# Designing a minibinder for an immunity protein 63 domain

The target is an immunity protein 63 domain-containing protein from Chloroflexota, possibly just one domain of it. Its site spans helices, strands and loops, mixing charged side chains with aromatic and aliphatic ones. The binder has 82 residues.

Target: MMLTLSEIEARVNQLAQKIGAPQNILPTYGYSEQSARPHVEVSSVAYSYVIAERGQELSRYETFDLDELFYRIFADVTFELSIKYELTHRIKIQDSRSIHFQRQVELLSMLSPAWAERESQEHEEILKRYPFDDSASI

Starting binder: MSVEEALNLIYYSVAKALLKALARGAEKFAELVKNYSRENLEMALEVAKAMYEEMKKDPENYSEFEAKVIKEIIEKLEELLK

Computed backbone of the complex, before any changes:
């Protein structure tokens, strides 16, 4: 049985409070602002995480797994928070991904150790292709 | 509000795609914009060029990775828009 939009909203608000996420970077529920802000849809068979802007649907992710829905939401929320944190704490001679990746995993760990580990594995795959440029040792 | 700030309000998806690519690589950009219109791709190119010009003016505030990614995105967009 799928959760209702209001049940999803309540759970998202509870998690967002743990990491200090402002309401305006959370999704909307059942409607799109057409602003690239994600929104959540619920059908009898799936949760959908949708991005639309100016009348165009740009992406749609569907899952029947509630944990997958919340991970997608909070991977995005923590990405935005960690980018904002990195931009205000940037170290000029350091690869910006060092602070960004560390902060994103830190925030996710406050919600779910499993989500933090999952995102950390994504970061490791990126670093295999694009290793840190450790110009800090220069 | 600058013209660039007003454009970001209209094409926020472009700014978000570029920011994600700056953290994850140019292949992520291609994935994120696969459903974008020519208009959105043209805006992405304009914004990416503006970012690259900023990186050249202030190289101490940007990593080599960030500069490499934005340059790859510009090249890919220029090829797609020919």
């Amino acid at each position: 049985m799928m959760l209702t939009l209001s049940e999803i909203e309540a759970r998202v608000n509870q998690l967002a409070q743990k990491i200090g996420a402002p309401q305006n970077i959370l999704p909307t529920y059942g409607y799109s602002e057409q602003s690239a802000r994600p929104h959540v849809e619920v059908s009898s068979v799936a949760y959908s995480y949708v991005i639309a802007e100016r009348g165009q649907e740009l992406s749609r992710y569907e899952t029947f797994d509630l944990d997958e829905l919340f991970y997608r939401i909070f991977a995005d929320v923590t990405f935005e928070l960690s980018i904002k944190y990195e931009l205000t704490h940037r170290i000029k001679i350091q690869d910006s991904r060092s602070i960004h990746f560390q902060r994103q995993v830190e925030l996710l760990s406050m919600l779910s150790p499993a989500w933090a580990e999952r995102e950390s594995q994504e970061h490791e795959e990126i670093l295999k292709r694009y290793p840190f440029d450790d110009s800090a040792s220069i | 509000m600058s013209v660039e700030e007003a454009l970001n309000l209209i094409y926020y998806s472009v700014a978000k795609a570029l920011l994600k690519a700056l953290a994850r690589g140019a292949e992520k950009f291609a994935e994120l914009v696969k459903n974008y219109s020519r208009e959105n791709l043209e805006m992405a190119l304009e914004v990416a060029k503006a970012m690259y010009e900023e990186m050249k003016k202030d190289p101490e505030n940007y990593s080599e990775f960030e500069a490499k990614v934005i340059k790859e995105i510009i090249e890919k967009l220029e090829e797609l828009l020919k």

All structures and binding effects here come from computation, not experiment. Each variant makes swaps in the binder and is compared with the reference, the best design so far.

## E27M/Y62F

What happens with E27M in helix 3 and Y62F in a loop? Predicted affinity holds about level, so the starting design remains the reference. Binder Glu27 loses its salt bridge to target Arg129 and hydrogen bond to Tyr130, but binder Lys68, Val69 and Glu72 now engage that tyrosine, perhaps compensating. Position 62 only grazes the target either way.

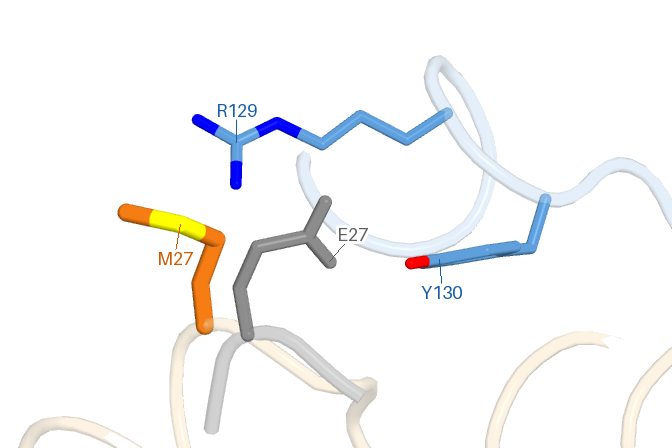
E27M beside target Arg129 and Tyr130, with the old side chain gray, the new one orange and target residues blue. These views use one predicted model apiece and draw its polar contacts as dashes; a bond that most other predictions lack is treated as absent in the text.

## L7Y/N40Y

How do tyrosines fare in helices 1 and 4? Predicted affinity rises, and this becomes the reference. Where binder Asn40 only brushed the target, Tyr40 hydrogen-bonds to target Glu53 and lies against Arg54, Gln56 and Leu58. Binder Tyr7, like the leucine, makes no lasting contact. The added surface may help, though neither swap is tested alone.

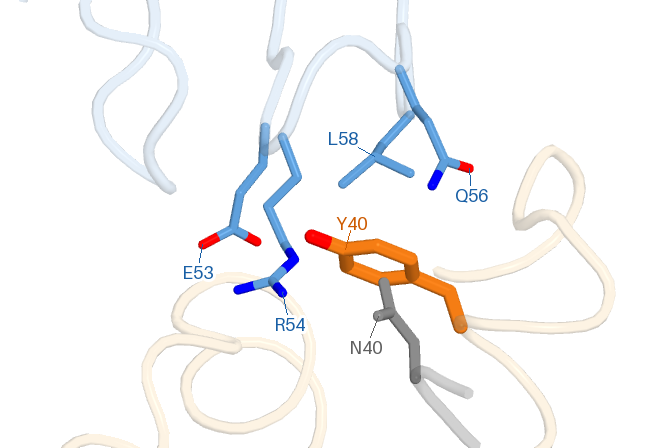
N40Y with target Glu53, Arg54, Gln56 and Leu58.

## N61G/E64K

What about N61G in a loop with E64K in helix 5? The variant comes out ahead in the prediction, and both swaps are kept. Binder Glu64 sat near the like-charged target Asp133, whereas Lys64 rests against Ala136, plausibly relieving repulsion. Binder Gly61 skims target Arg90, where the asparagine had no stable contact.

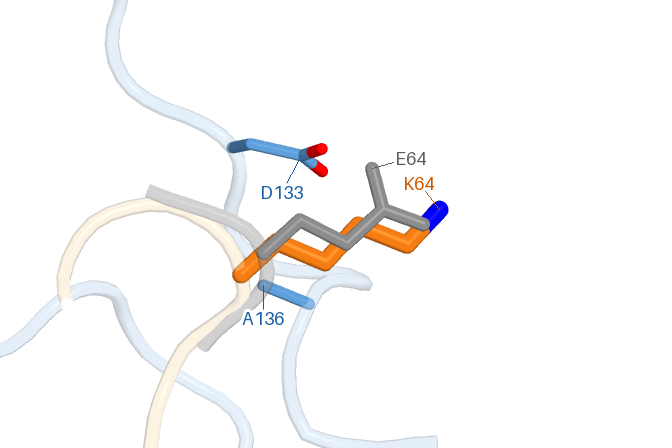
E64K with target Asp133 and Ala136.

## A26W/Y40W

And tryptophans in helices 3 and 4? Predicted affinity falls, so both are dropped. Binder Trp40 gives up the tyrosine's broad contact and only brushes target Glu53, while nearby binder Ser37 and Glu39 lose hydrogen bonds to target Gln56. The larger ring may fit poorly. Binder Trp26 reaches target Tyr130 no better than alanine did.

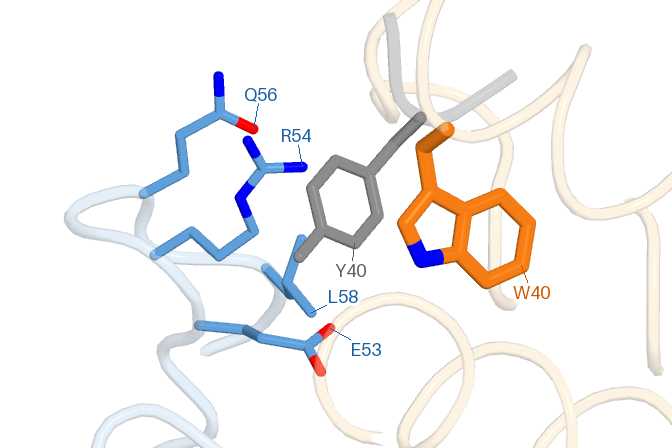
Y40W with target Glu53, Arg54, Gln56 and Leu58.

## I10L/I73V

What follows from I10L in a loop and I73V in helix 5? The prediction hardly moves, and the reference stands. Binder Leu10 meets target Arg54 more lightly than isoleucine did, and position 73 has no lasting contact either way. Both swaps preserve hydrophobic character.

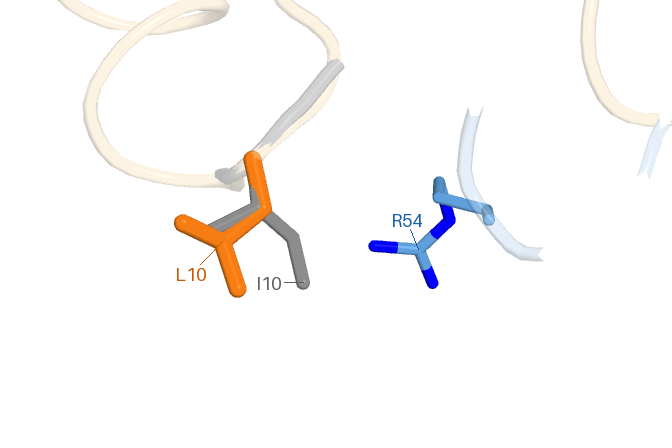
I10L beside target Arg54.

## K64E/E66K

What if two charges in helix 5 trade places? Predicted affinity is about the same, and neither swap is kept. Binder Glu64 sits near target Asp133, and Lys66 near target Arg90, both like-charge pairings. A new salt bridge from binder Glu72 to target Arg129 may offset them, and the replaced Glu66 only grazed target Ser96.

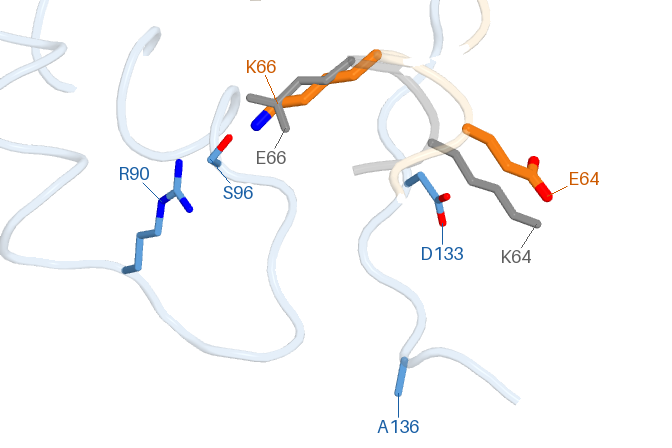
K64E/E66K with target Arg90, Ser96, Asp133 and Ala136.

## A6I/Y40N

How does A6I in helix 1 fare with Y40N in helix 4? Predicted affinity rises sharply, making this the reference. Neither new residue explains it directly: binder Ile6 has no stable target contact, and Asn40 surrenders most of the tyrosine's. Instead, helix 1 engages, with binder Val3 against target Leu87 and binder Tyr7 against target Glu80, hydrogen-bonding to its backbone. The binder seems to settle differently, though either swap could be responsible.

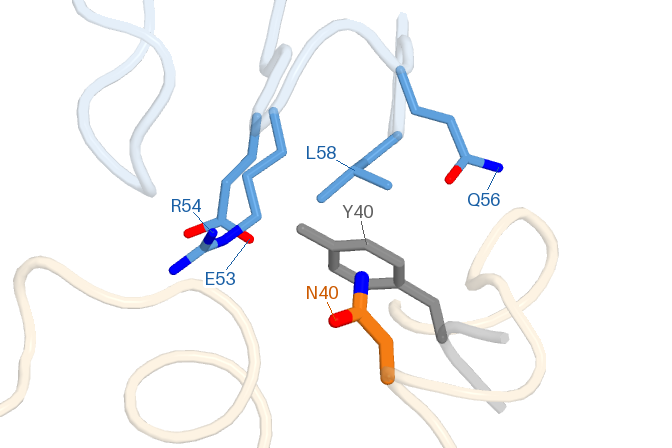
Y40N with target Glu53, Arg54, Gln56 and Leu58.

## S13K/E66Y

What do S13K in helix 2 and E66Y in helix 5 bring? By the model, the variant is far less likely to bind, and it cannot be placed reliably. In the retained reference, binder Ser13 hydrogen-bonds to target Glu53 through both backbone and side chain, while binder Glu66 forms a salt bridge with target Arg90 and a hydrogen bond with Ser96. Disturbing either could matter.

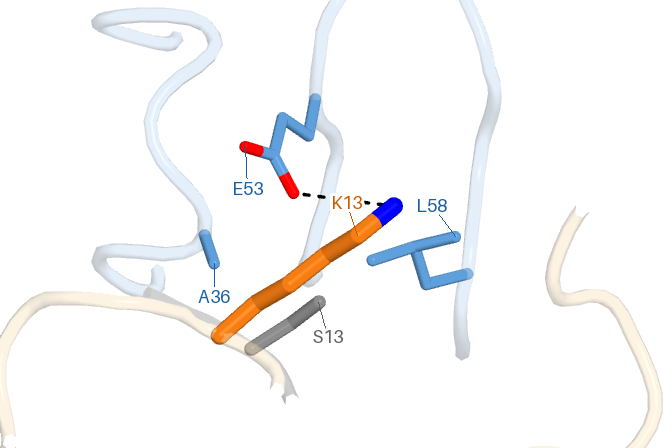
S13K with target Ala36, Glu53 and Leu58.

## E4R/E66L

What about E4R in helix 1 with E66L in helix 5? Predicted affinity drops steeply, and the reference stays. Binder Leu66 finds target Ile138 but cannot reproduce glutamate's polar bonds to Arg90 and Ser96. Binder Arg4 merely skims target Leu87, as its predecessor did, while binder Tyr7 loses its bond to target Glu80.

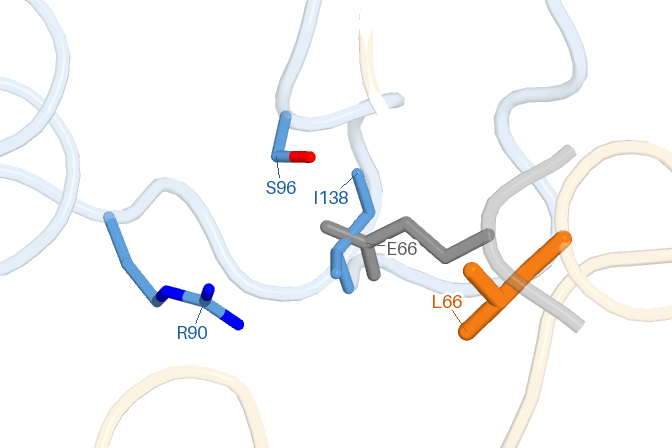
E66L with target Arg90, Ser96 and Ile138.

## Y7H/K64A

How do histidine in helix 1 and alanine in helix 5 compare? They come out far behind in the prediction and are discarded. Binder Tyr7 lay across target Glu80, Ile83, Lys84 and Leu87, but the smaller His7 only brushes Glu80. Binder Ala64 keeps contact with target Asp133 and adds a backbone hydrogen bond to Ser135, so position 7 is the likelier cause.

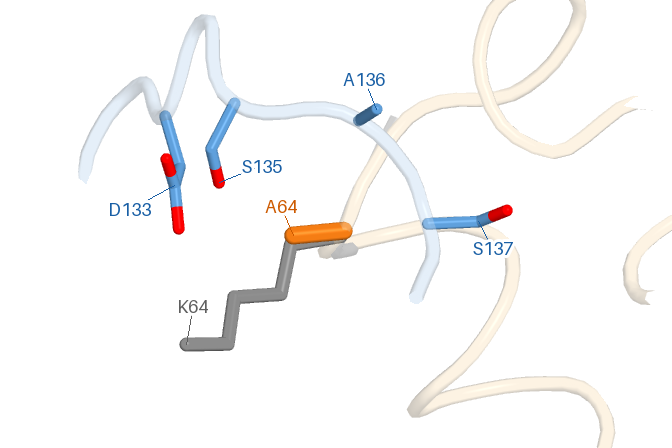
K64A with target Asp133, Ser135, Ala136 and Ser137.

## K64E/F65K

What happens when these neighbors in helix 5 both change? The model finds binding much less likely and offers no dependable pose, so the reference holds. Binder Phe65 nestled against target Arg97 and Tyr130, and lysine would replace that ring with a positive charge near the arginine. Binder Glu64 could also repel target Asp133, although it was tolerated earlier.

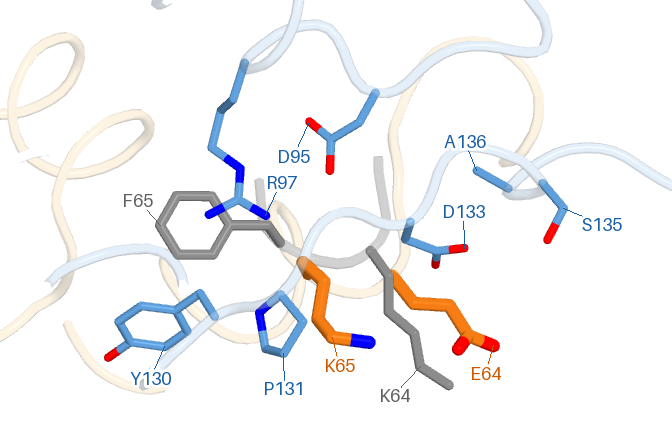
K64E/F65K with target Asp95, Arg97, Tyr130 and Asp133.

## Y62Q/K64Y

And Y62Q in the loop, with K64Y just beyond it? Predicted affinity falls a long way, and neither is kept. Binder Tyr64 still contacts target Asp133, but Gln62 loses the backbone hydrogen bond to target Ser137, as does binder Pro59. A shift in the loop's shape may be responsible.

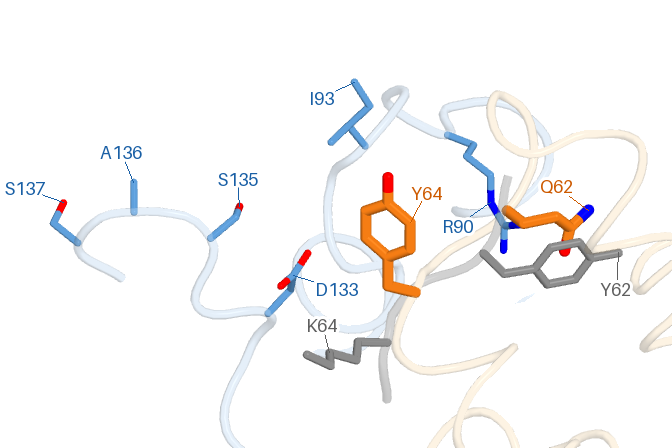
Y62Q/K64Y with target Arg90, Asp133 and Ser137.

## L22Q/E27A

What comes of L22Q in helix 2 and E27A in helix 3? The pair lands well behind the reference in the prediction and is dropped. Binder Ala27 loses the bonds to target Arg129 and Tyr130, and Gln22 loses leucine's faint contact with target Arg97. Methionine at 27 was tolerated earlier, so the missing salt bridge may not be the whole explanation.

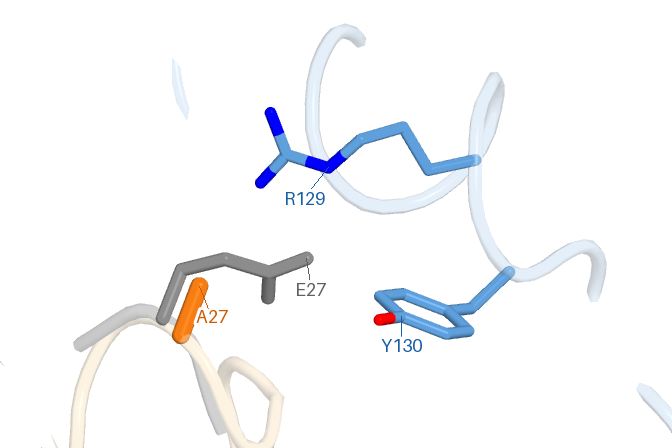
E27A beside target Arg129 and Tyr130.

## Y7T/E27R

How about Y7T in helix 1 with E27R in helix 3? Predicted affinity is much lower, leaving the reference in place. Binder Thr7 loses the tyrosine's contacts along the target helix, probably for lack of reach. Binder Arg27 turns a salt bridge with target Arg129 into a meeting of like charges.

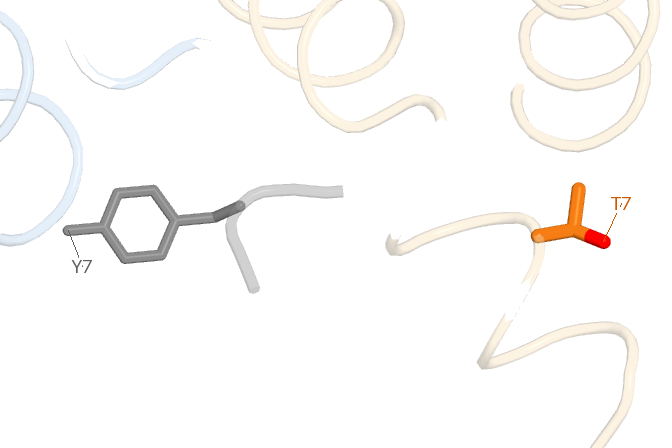
Y7T, with the old binder laid onto the new pose and no target residue near enough to draw.

## K64F/E66H

What do two rings do in helix 5? The model rates binding far less likely, and both are rejected. Neither binder Phe64 nor His66 holds a stable contact, leaving target Asp133, Arg90 and Ser96 without these partners. Distant binder Tyr7 also loses target Glu80 and Lys84, suggesting a wider shift.

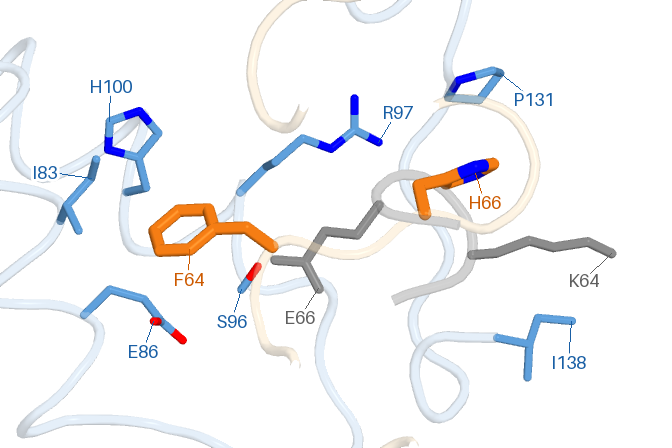
K64F/E66H with target Ser96, Arg97, His100 and Ile138, the old binder laid onto the new pose.

## Y7R/K68E

What results from Y7R in helix 1 and K68E in helix 5? Predicted affinity falls sharply, and the reference is unchanged. Binder Arg7 is long but makes none of the tyrosine's contacts, hinting that ring shape matters. Binder Glu68 loses lysine's contact with target Tyr130, so either swap could contribute.

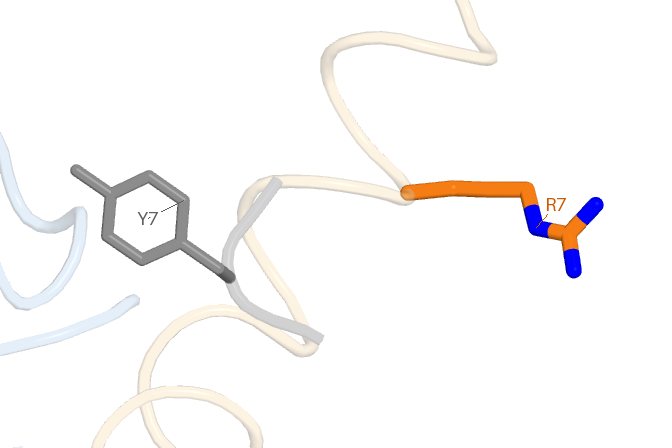
Y7R, with the old binder laid onto the new pose and no target residue within drawing distance.

## What the predictions favor

The best design is the A6I/Y40N variant, far ahead of the start in predicted affinity, with a confidently modelled interface. It carries A6I/L7Y/N61G/E64K, and position 40 is asparagine again.

Final binder: MSVEEIYNLIYYSVAKALLKALARGAEKFAELVKNYSRENLEMALEVAKAMYEEMKKDPEGYSKFEAKVIKEIIEKLEELLK

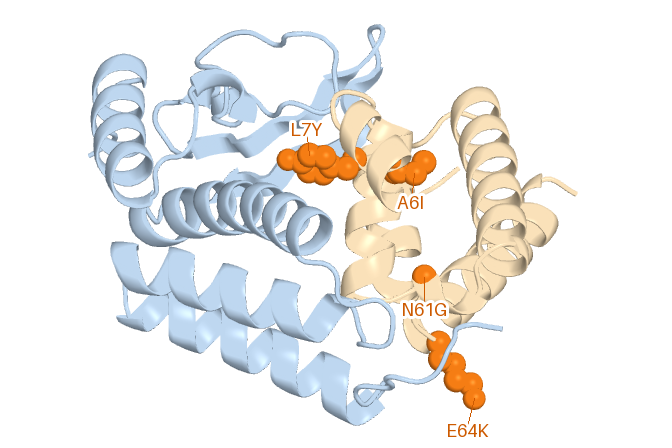
The final complex, with the target pale blue, the binder pale orange and side chains changed from the start as orange spheres.

The predictions favor aromatic rings at two binder positions: Tyr7 along the target helix from Glu80 to Leu87, and Phe65 against target Arg97 and Tyr130. They favor glutamates at binder 27 and 66, facing target Arg129 and Arg90, though earlier references tolerated replacing each. Binder Ser13 supplies a small hydrogen-bonding partner for target Glu53, lysines 64 and 68 meet target Asp133 and Tyr130, and the binder loop through Tyr62 pairs with target Ser137. Binder Lys20 and Arg24, never swapped, form salt bridges with target Asp76 and Glu119.

In this final arrangement, the predictions argue against histidine, threonine or arginine at binder position 7, lysine at 13 or 65, and losing the acid at 27 or 66. Bulk at 40 appears unnecessary. Because every swap came with a partner, these preferences are inferences.